# Designing a minibinder against a bacterial tyrosine phosphatase domain

An arginine marks the site. It closes the phosphate-binding motif of the target, a phosphotyrosine protein phosphatase I domain-containing protein from Pseudomonadota, and lies among tyrosines and acidic loops. Every structure and change in binding described here is computed, not measured.

Target sequence: MNKNNRVLFLCTGNYYRSRYAEEVFNHRAGLEGLDWLSFSRAVAESLSPENVGPISRYALEALQAKGIAPAGAARHPVLCTFDDFAGAELVIALKDAEHRPMVERRFAGVAHRVQYWDVDDIEYLDPPTALARIDEQVGLLIGRLQMRAR

Starting minibinder, 91 residues: FSREARRQVREIMRRVEEIARYEGEERARRARELVGGLSPAAAPIVQKAVRLAAKRRQVSDPELRALYAEEIEAGREVLLRQISKELEAAQ

Backbone model:
Amino acid sequence: MNKNNRVLFLCTGNYYRSRYAEEVFNHRAGLEGLDWLSFSRAVAESLSPENVGPISRYALEALQAKGIAPAGAARHPVLCTFDDFAGAELVIALKDAEHRPMVERRFAGVAHRVQYWDVDDIEYLDPPTALARIDEQVGLLIGRLQMRAR
Amino acid sequence: FSREARRQVREIMRRVEEIARYEGEERARRARELVGGLSPAAAPIVQKAVRLAAKRRQVSDPELRALYAEEIEAGREVLLRQISKELEAAQ
């Protein structure tokens, strides 16, 4: 699998935070002519049975407000595998304290590759605020990748 | 994970859900009693689970309830790792 120019976003359930990151990254990378794509996966052991659809309505509403038509709107959450790590040049988990123990448990041999952001969970940040924080982090990432491409 | 670690975590999470049904100081008191029997490393994990469960009970929006459920499950997984480590260290 060719991992060149691929970003893997991780969150617990692949239902809202990492799905939003994936869609925003792909949209902005496309607008900037940057030859990078992202995909996203869950690092939990199992997917939540309480999801009310394939992607959180909070993520869809935030994408719509930005004029982004999500390519993955019908895709259900997907558990992360070792093949996903092999298919990505960069691996980013959205919350250190939350995701690090899960990654280290399930993916010990490749856990050292993961970079961690600090987007707090629903206890501290309401969904719109958490998604805005992701916007900031994606913007910084895009800027770094653009500098490398020059 | 061992059968015993999974049994202990299931019981703790059951008590978390029971405690989350209370409000204010009564909930806080019951949460302190539950975590008082836990290690210093496990206690904050369980206290967060109580707060998340209580907040989930206070919201009616199914999407928001799903987000709280996801974080409660994340906490359960962290707790299971912690309890498993403690049981192995005791053997």

That arginine, Arg17, forms salt bridges with Glu70 and Glu71 on the binder's fourth helix. Earlier in this helix, Glu63, Leu64 and Leu67 meet a patch formed by target Tyr15, Tyr16 and Tyr58. The binder's third helix offers positive charges to target Glu50, Asp121 and Glu123. Each design below adds one mutation to the parent, the best design so far.

## The amino terminus

Aspartate in place of the binder's Ser2 is predicted to be advantageous. The serine, in the first helix, has no steady partner, whereas aspartate forms a salt bridge with target Arg105. Binder Leu80 takes over from Phe1 in packing against that arginine, and binder Arg6 and Glu77 gain salt bridges with target Glu45 and Arg106, respectively. A negative charge appears to suit this basic edge. This design becomes the parent.

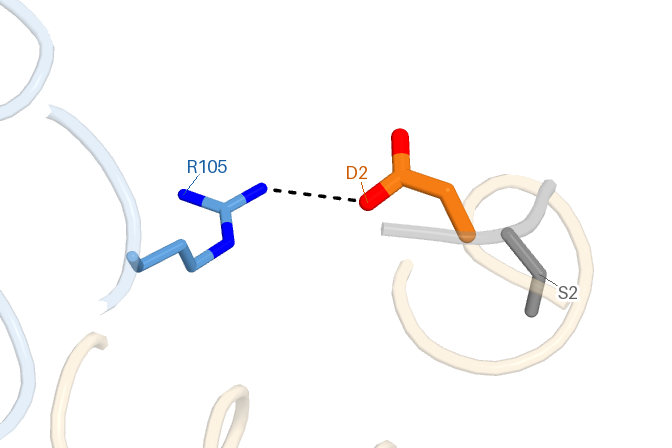
Aspartate (orange) in place of Ser2 (gray), beside target Arg105 (blue), with the old binder laid onto the new pose. In every panel, a dashed line is a polar contact in that particular model; the description keeps to bonds found in a majority of the models.

## The fourth helix and the active-site loops

Arginine in place of Ala66, in the binder's fourth helix, is predicted to be damaging. Alanine rests against target Glu50. Although arginine offers the opposite charge to that glutamate, it finds no lasting contact, and the binder sits differently. The long side chain may lack room, and the parent is kept.

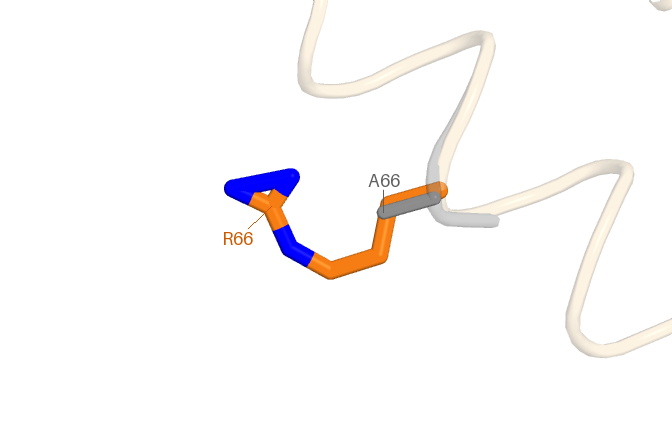
Arginine in place of Ala66, with the old binder laid onto the new pose.

Glutamine in place of the same Ala66 is predicted to be severely damaging. No reliable bound arrangement emerges. With both a charged and a neutral replacement faring poorly, the close approach to target Glu50 probably calls for a small residue.

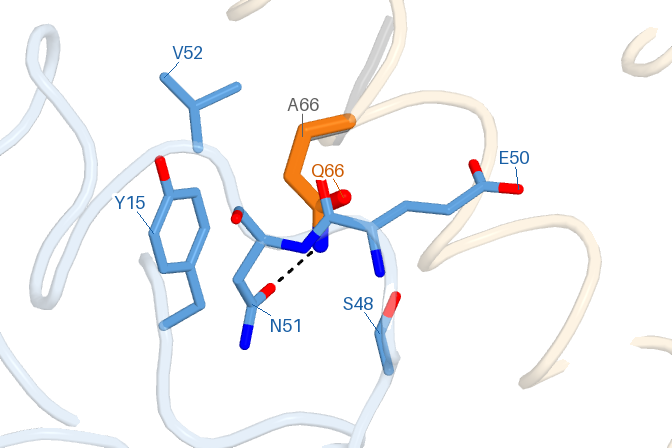
Glutamine in place of Ala66, near target Tyr15, Glu50 and Asn51.

For phenylalanine in place of binder Glu70, the predicted effect is severely damaging. The glutamate touches target Thr12, hydrogen-bonds to the Gly13 backbone and pairs with Arg17. Phenylalanine has no polar group for this polar site, which may be why the binder can no longer be placed with confidence.

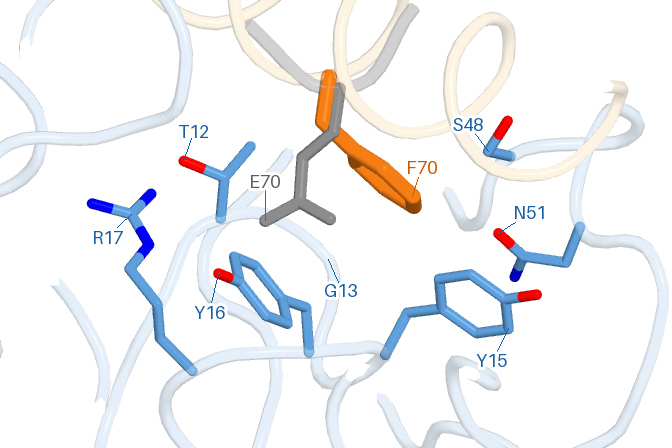
Phenylalanine in place of Glu70, near target Thr12, Gly13 and Arg17.

Tyrosine in place of Glu70 is predicted to be tolerated, ranking about level with the parent. This position loses its salt bridge, but the ring lies against target Thr12, Gly13 and Tyr15, and hydrogen bonds form with Asn51 and the Ser48 backbone. Since only a hydroxyl separates tyrosine from phenylalanine, those bonds plausibly provide the compensation. With no net gain, glutamate stays.

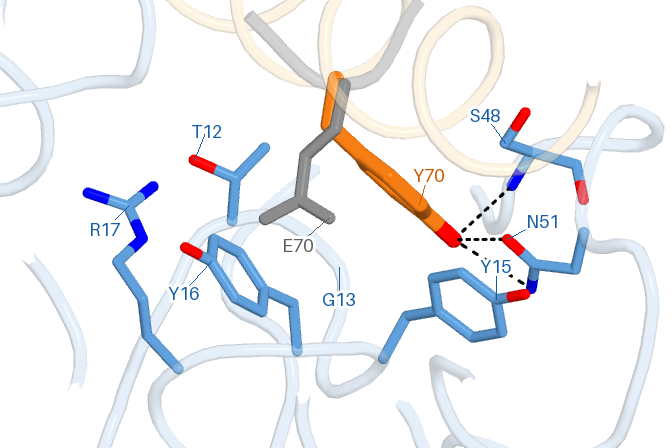
Tyrosine in place of Glu70, near target Tyr15, Arg17, Ser48 and Asn51.

## The tyrosine patch and its charged neighbors

Tyrosine in place of binder Leu67 is predicted to be highly damaging. Leucine nestles among target Tyr15, Tyr16 and Tyr58, while the mutant yields no dependable complex. A larger, rigid ring with a polar tip probably fits this pocket poorly.

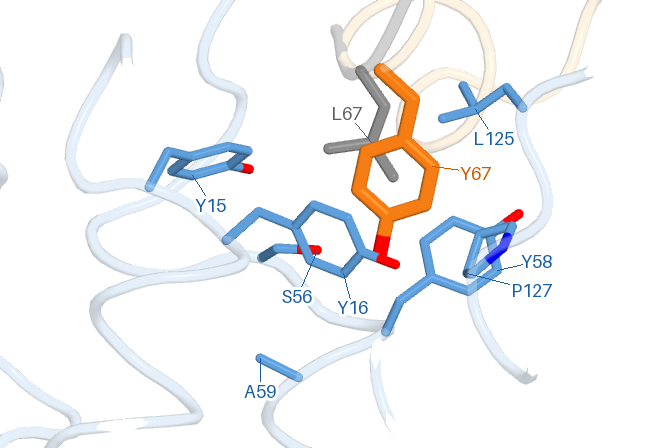
Tyrosine in place of Leu67, laid onto the parent's pose, with target Tyr15, Tyr16 and Tyr58.

Methionine in place of binder Glu63 is predicted to be severely damaging. At the start of the fourth helix, the glutamate hydrogen-bonds to target Tyr15 and the Arg57 backbone while packing against Val52 and Tyr58. Methionine has similar reach but no carboxylate, and losing those bonds may explain why its binding mode is unresolved.

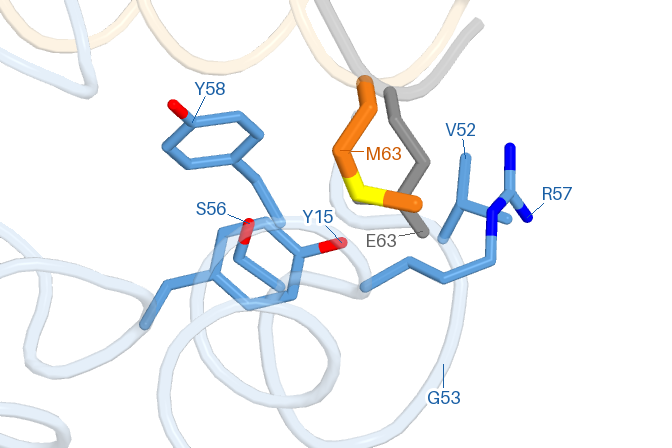
Methionine in place of Glu63, near target Tyr15, Val52, Arg57 and Tyr58.

On the binder's third helix, tyrosine in place of Arg51 is predicted to be highly damaging. The arginine forms a salt bridge with target Glu123, which a neutral ring cannot reproduce. The design has no trustworthy docked structure, suggesting that this charge pair matters.

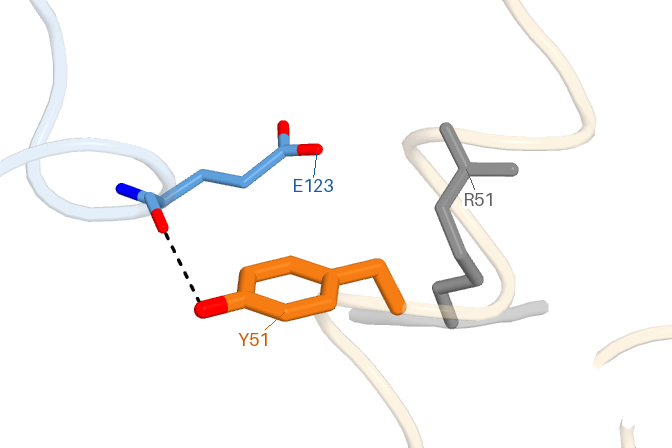
Tyrosine in place of Arg51, beside target Glu123.

Aspartate in place of binder Glu71 is predicted to be damaging. Glutamate reaches target Arg17; aspartate instead hydrogen-bonds to Tyr58 and touches Ile122, with the binder repositioned. The charge is unchanged, so the likely cause is a side chain one methylene too short. The parent still carries only the Asp2 mutation.

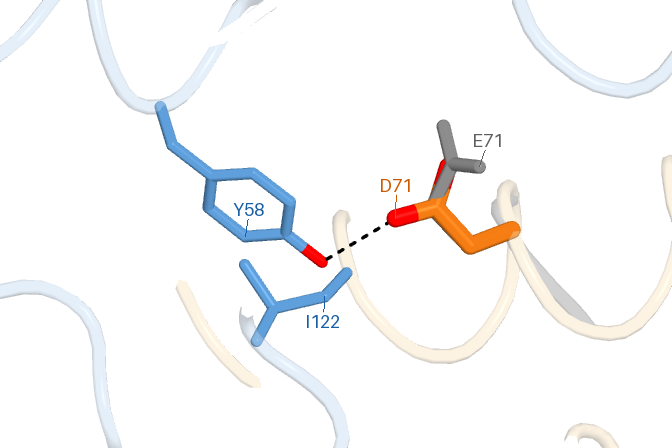
Aspartate in place of Glu71, near target Tyr58 and Ile122, with the old binder laid onto the new pose.

## Along the face of the fourth helix

Tyrosine in place of binder Arg81 is predicted to be strongly advantageous. Both residues lie against target Pro101, and the salt bridge with Glu104 becomes a hydrogen bond. Binder Ala74 also gains contact with target Thr12, and binder Glu77 with target Ala44 and Glu45. Aromatic rings stack well on proline, which may seat the helix more snugly. This design is the new parent.

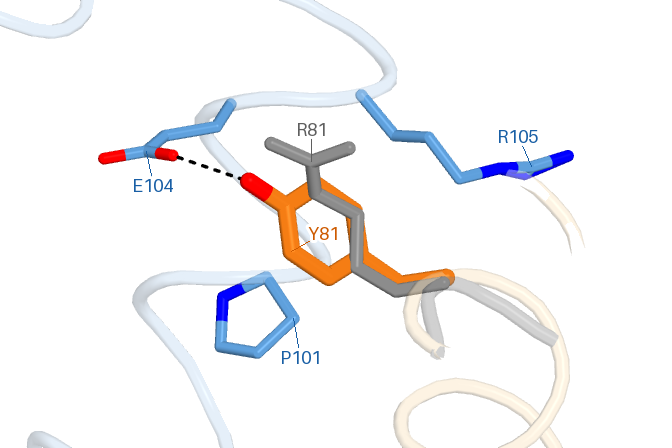
Tyrosine in place of Arg81, near target Pro101, Glu104 and Arg105.

With aspartate in place of binder Ala74, the predicted effect is severely damaging. Alanine fits against target Thr12 and Glu98. Aspartate adds a hydrogen bond to Thr12 and a salt bridge with Arg17, but brings its negative charge close to Glu98, and binder Glu77 loses its packing against target Ala44 and Glu45. Repulsion and the cost of burying a charge probably outweigh the added bonds.

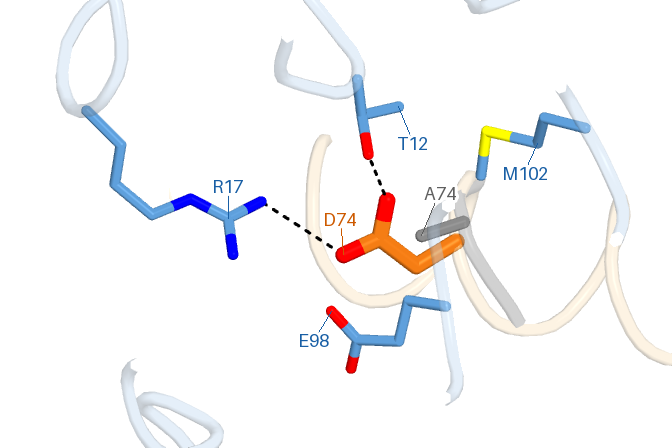
Aspartate in place of Ala74, near target Thr12, Arg17, Glu98 and Met102.

Phenylalanine in place of binder Leu64 is predicted to be damaging. The ring keeps leucine's contact with target Tyr58 and also reaches Pro127, yet binder Glu70 loses its salt bridge with target Arg17. Extra bulk here may disturb the helix further along, so the parent keeps its leucine.

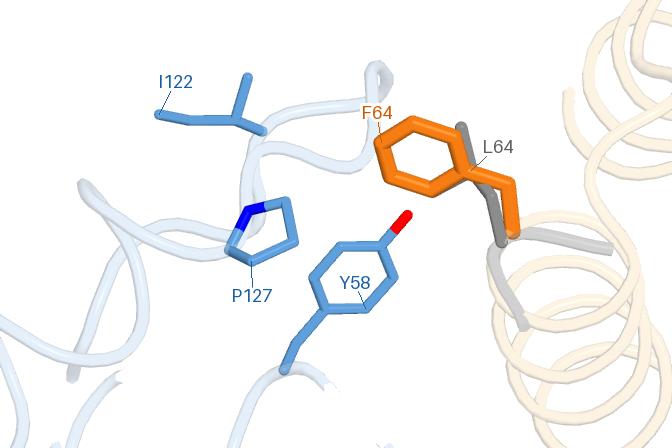
Phenylalanine in place of Leu64, near target Tyr58, Ile122 and Pro127.

## The acidic loop and adjoining surfaces

Glutamine in place of Glu73, in the binder's fourth helix, is predicted to be advantageous. Glutamate makes no persistent contact, whereas glutamine hydrogen-bonds to the backbone of target Ser46, and binder Glu70 gains packing against target Gly13. Some contacts lapse, including salt bridges from binder Arg76 and Glu77 to target Glu45 and Arg106. A neutral amide nonetheless seems better suited to a loop carrying Glu45 and Glu50. The mutation joins Asp2 and Tyr81 in the parent.

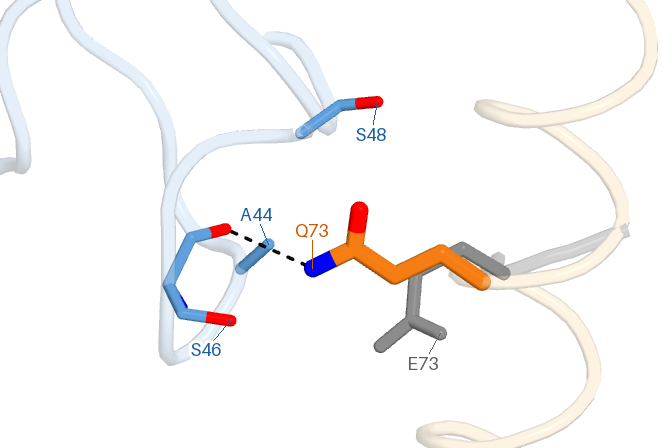
Glutamine in place of Glu73, near target Ala44, Ser46 and Ser48.

Proline in place of binder Glu77 is predicted to be highly damaging. The glutamate touches target Ala44, Glu45 and Met102 and hydrogen-bonds to the Glu45 backbone. Proline lacks both that side chain and the amide hydrogen a helix needs, and either loss could explain why no convincing complex is found.

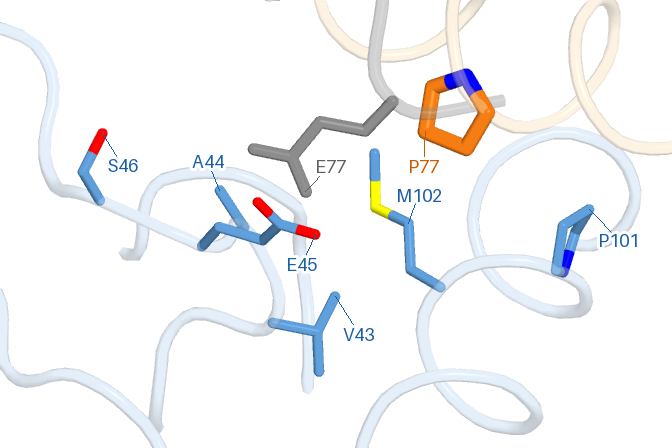
Proline in place of Glu77, near target Ala44, Glu45 and Met102.

Histidine in place of Arg56, on the binder's third helix, is predicted to be tolerated, with essentially no change. A hydrogen bond to target Glu50 replaces the salt bridge, while binder Glu63 and Glu71 lose packing against target Tyr58 and Ile122. A polar partner for Glu50 seems sufficient, but the mutation is not carried forward.

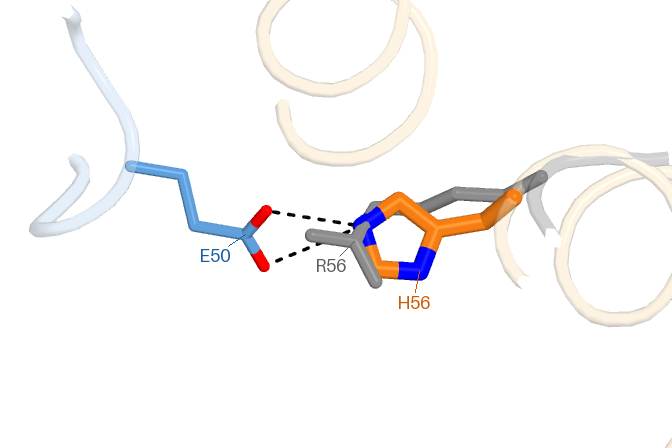
Histidine in place of Arg56, beside target Glu50.

For serine in place of binder Leu67, the predicted effect is damaging. Where leucine fills the tyrosine patch, serine only grazes target Tyr16, Tyr58 and Ile122, and binder Asp61 loses its salt bridge with target Arg57. Together with the tyrosine design, this suggests a pocket suited to a medium-sized hydrophobic residue.

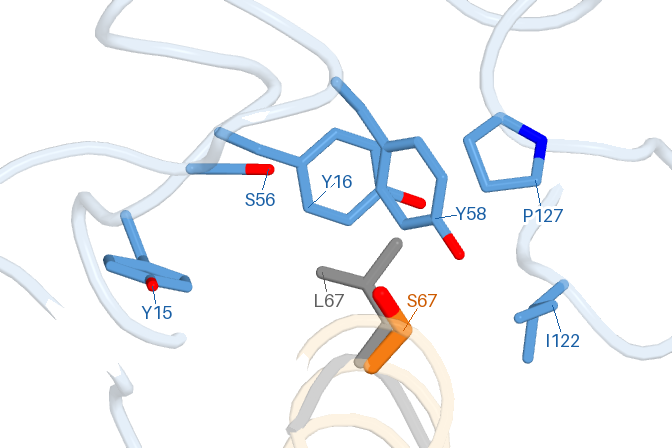
Serine in place of Leu67, near target Tyr15, Tyr16, Tyr58 and Ile122.

Phenylalanine in place of binder Glu77 is predicted to be damaging. The ring contacts target Glu45, Pro101, Met102 and Arg105, but the hydrogen bond to the Glu45 backbone disappears, as does the salt bridge from binder Asp2 to Arg105. Those polar contacts appear to be worth more than the new packing, and glutamate remains.

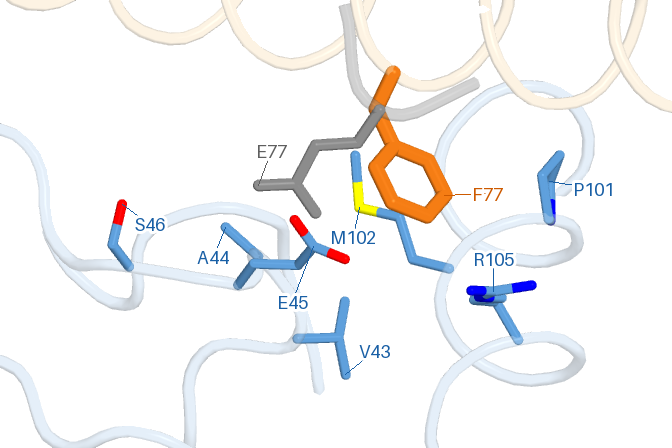
Phenylalanine in place of Glu77, near target Glu45, Pro101, Met102 and Arg105.

## The whole interface

The best design combines Asp2, Gln73 and Tyr81. It is predicted to bind far better than the starting design, and its interface is modelled with confidence.

Final sequence: FDREARRQVREIMRRVEEIARYEGEERARRARELVGGLSPAAAPIVQKAVRLAAKRRQVSDPELRALYAEEIQAGREVLLYQISKELEAAQ

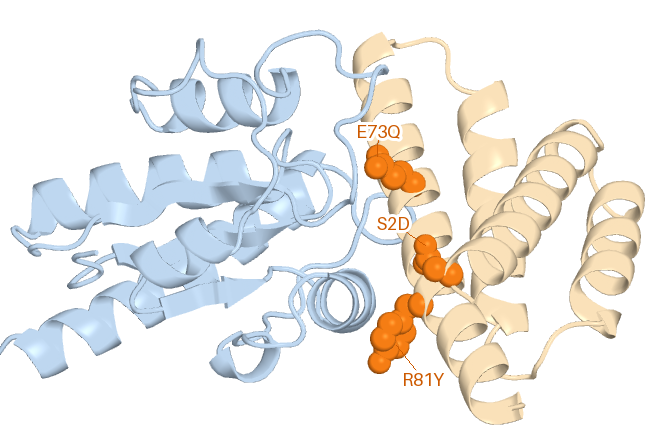
The final complex, with the target pale blue, the binder pale orange and the side chains that differ from the start as orange spheres.

The predictions favor an interface carried by the binder's fourth helix. At the target's tyrosine patch, they favor a hydrogen-bonding glutamate at binder position 63 and leucines at 64 and 67. Target Arg17 is well served by glutamates at 70 and 71, although tyrosine can substitute at 70. Alanine suits the close approaches at 66 and 74. Glutamine at 73 and glutamate at 77 bond to the backbone of the target's acidic loop, and tyrosine at 81 covers target Pro101.

Around this core, the predictions favor complementary partners: aspartate at 2 for target Arg105, arginine at 51 for Glu123, and arginine or histidine at 56 for Glu50. They disfavor extra bulk at 64, 66 or 67, shortened side chains at 67 or 71, an acid at 74, proline at 77, and nonpolar replacements for the glutamates that bond to the target's backbone.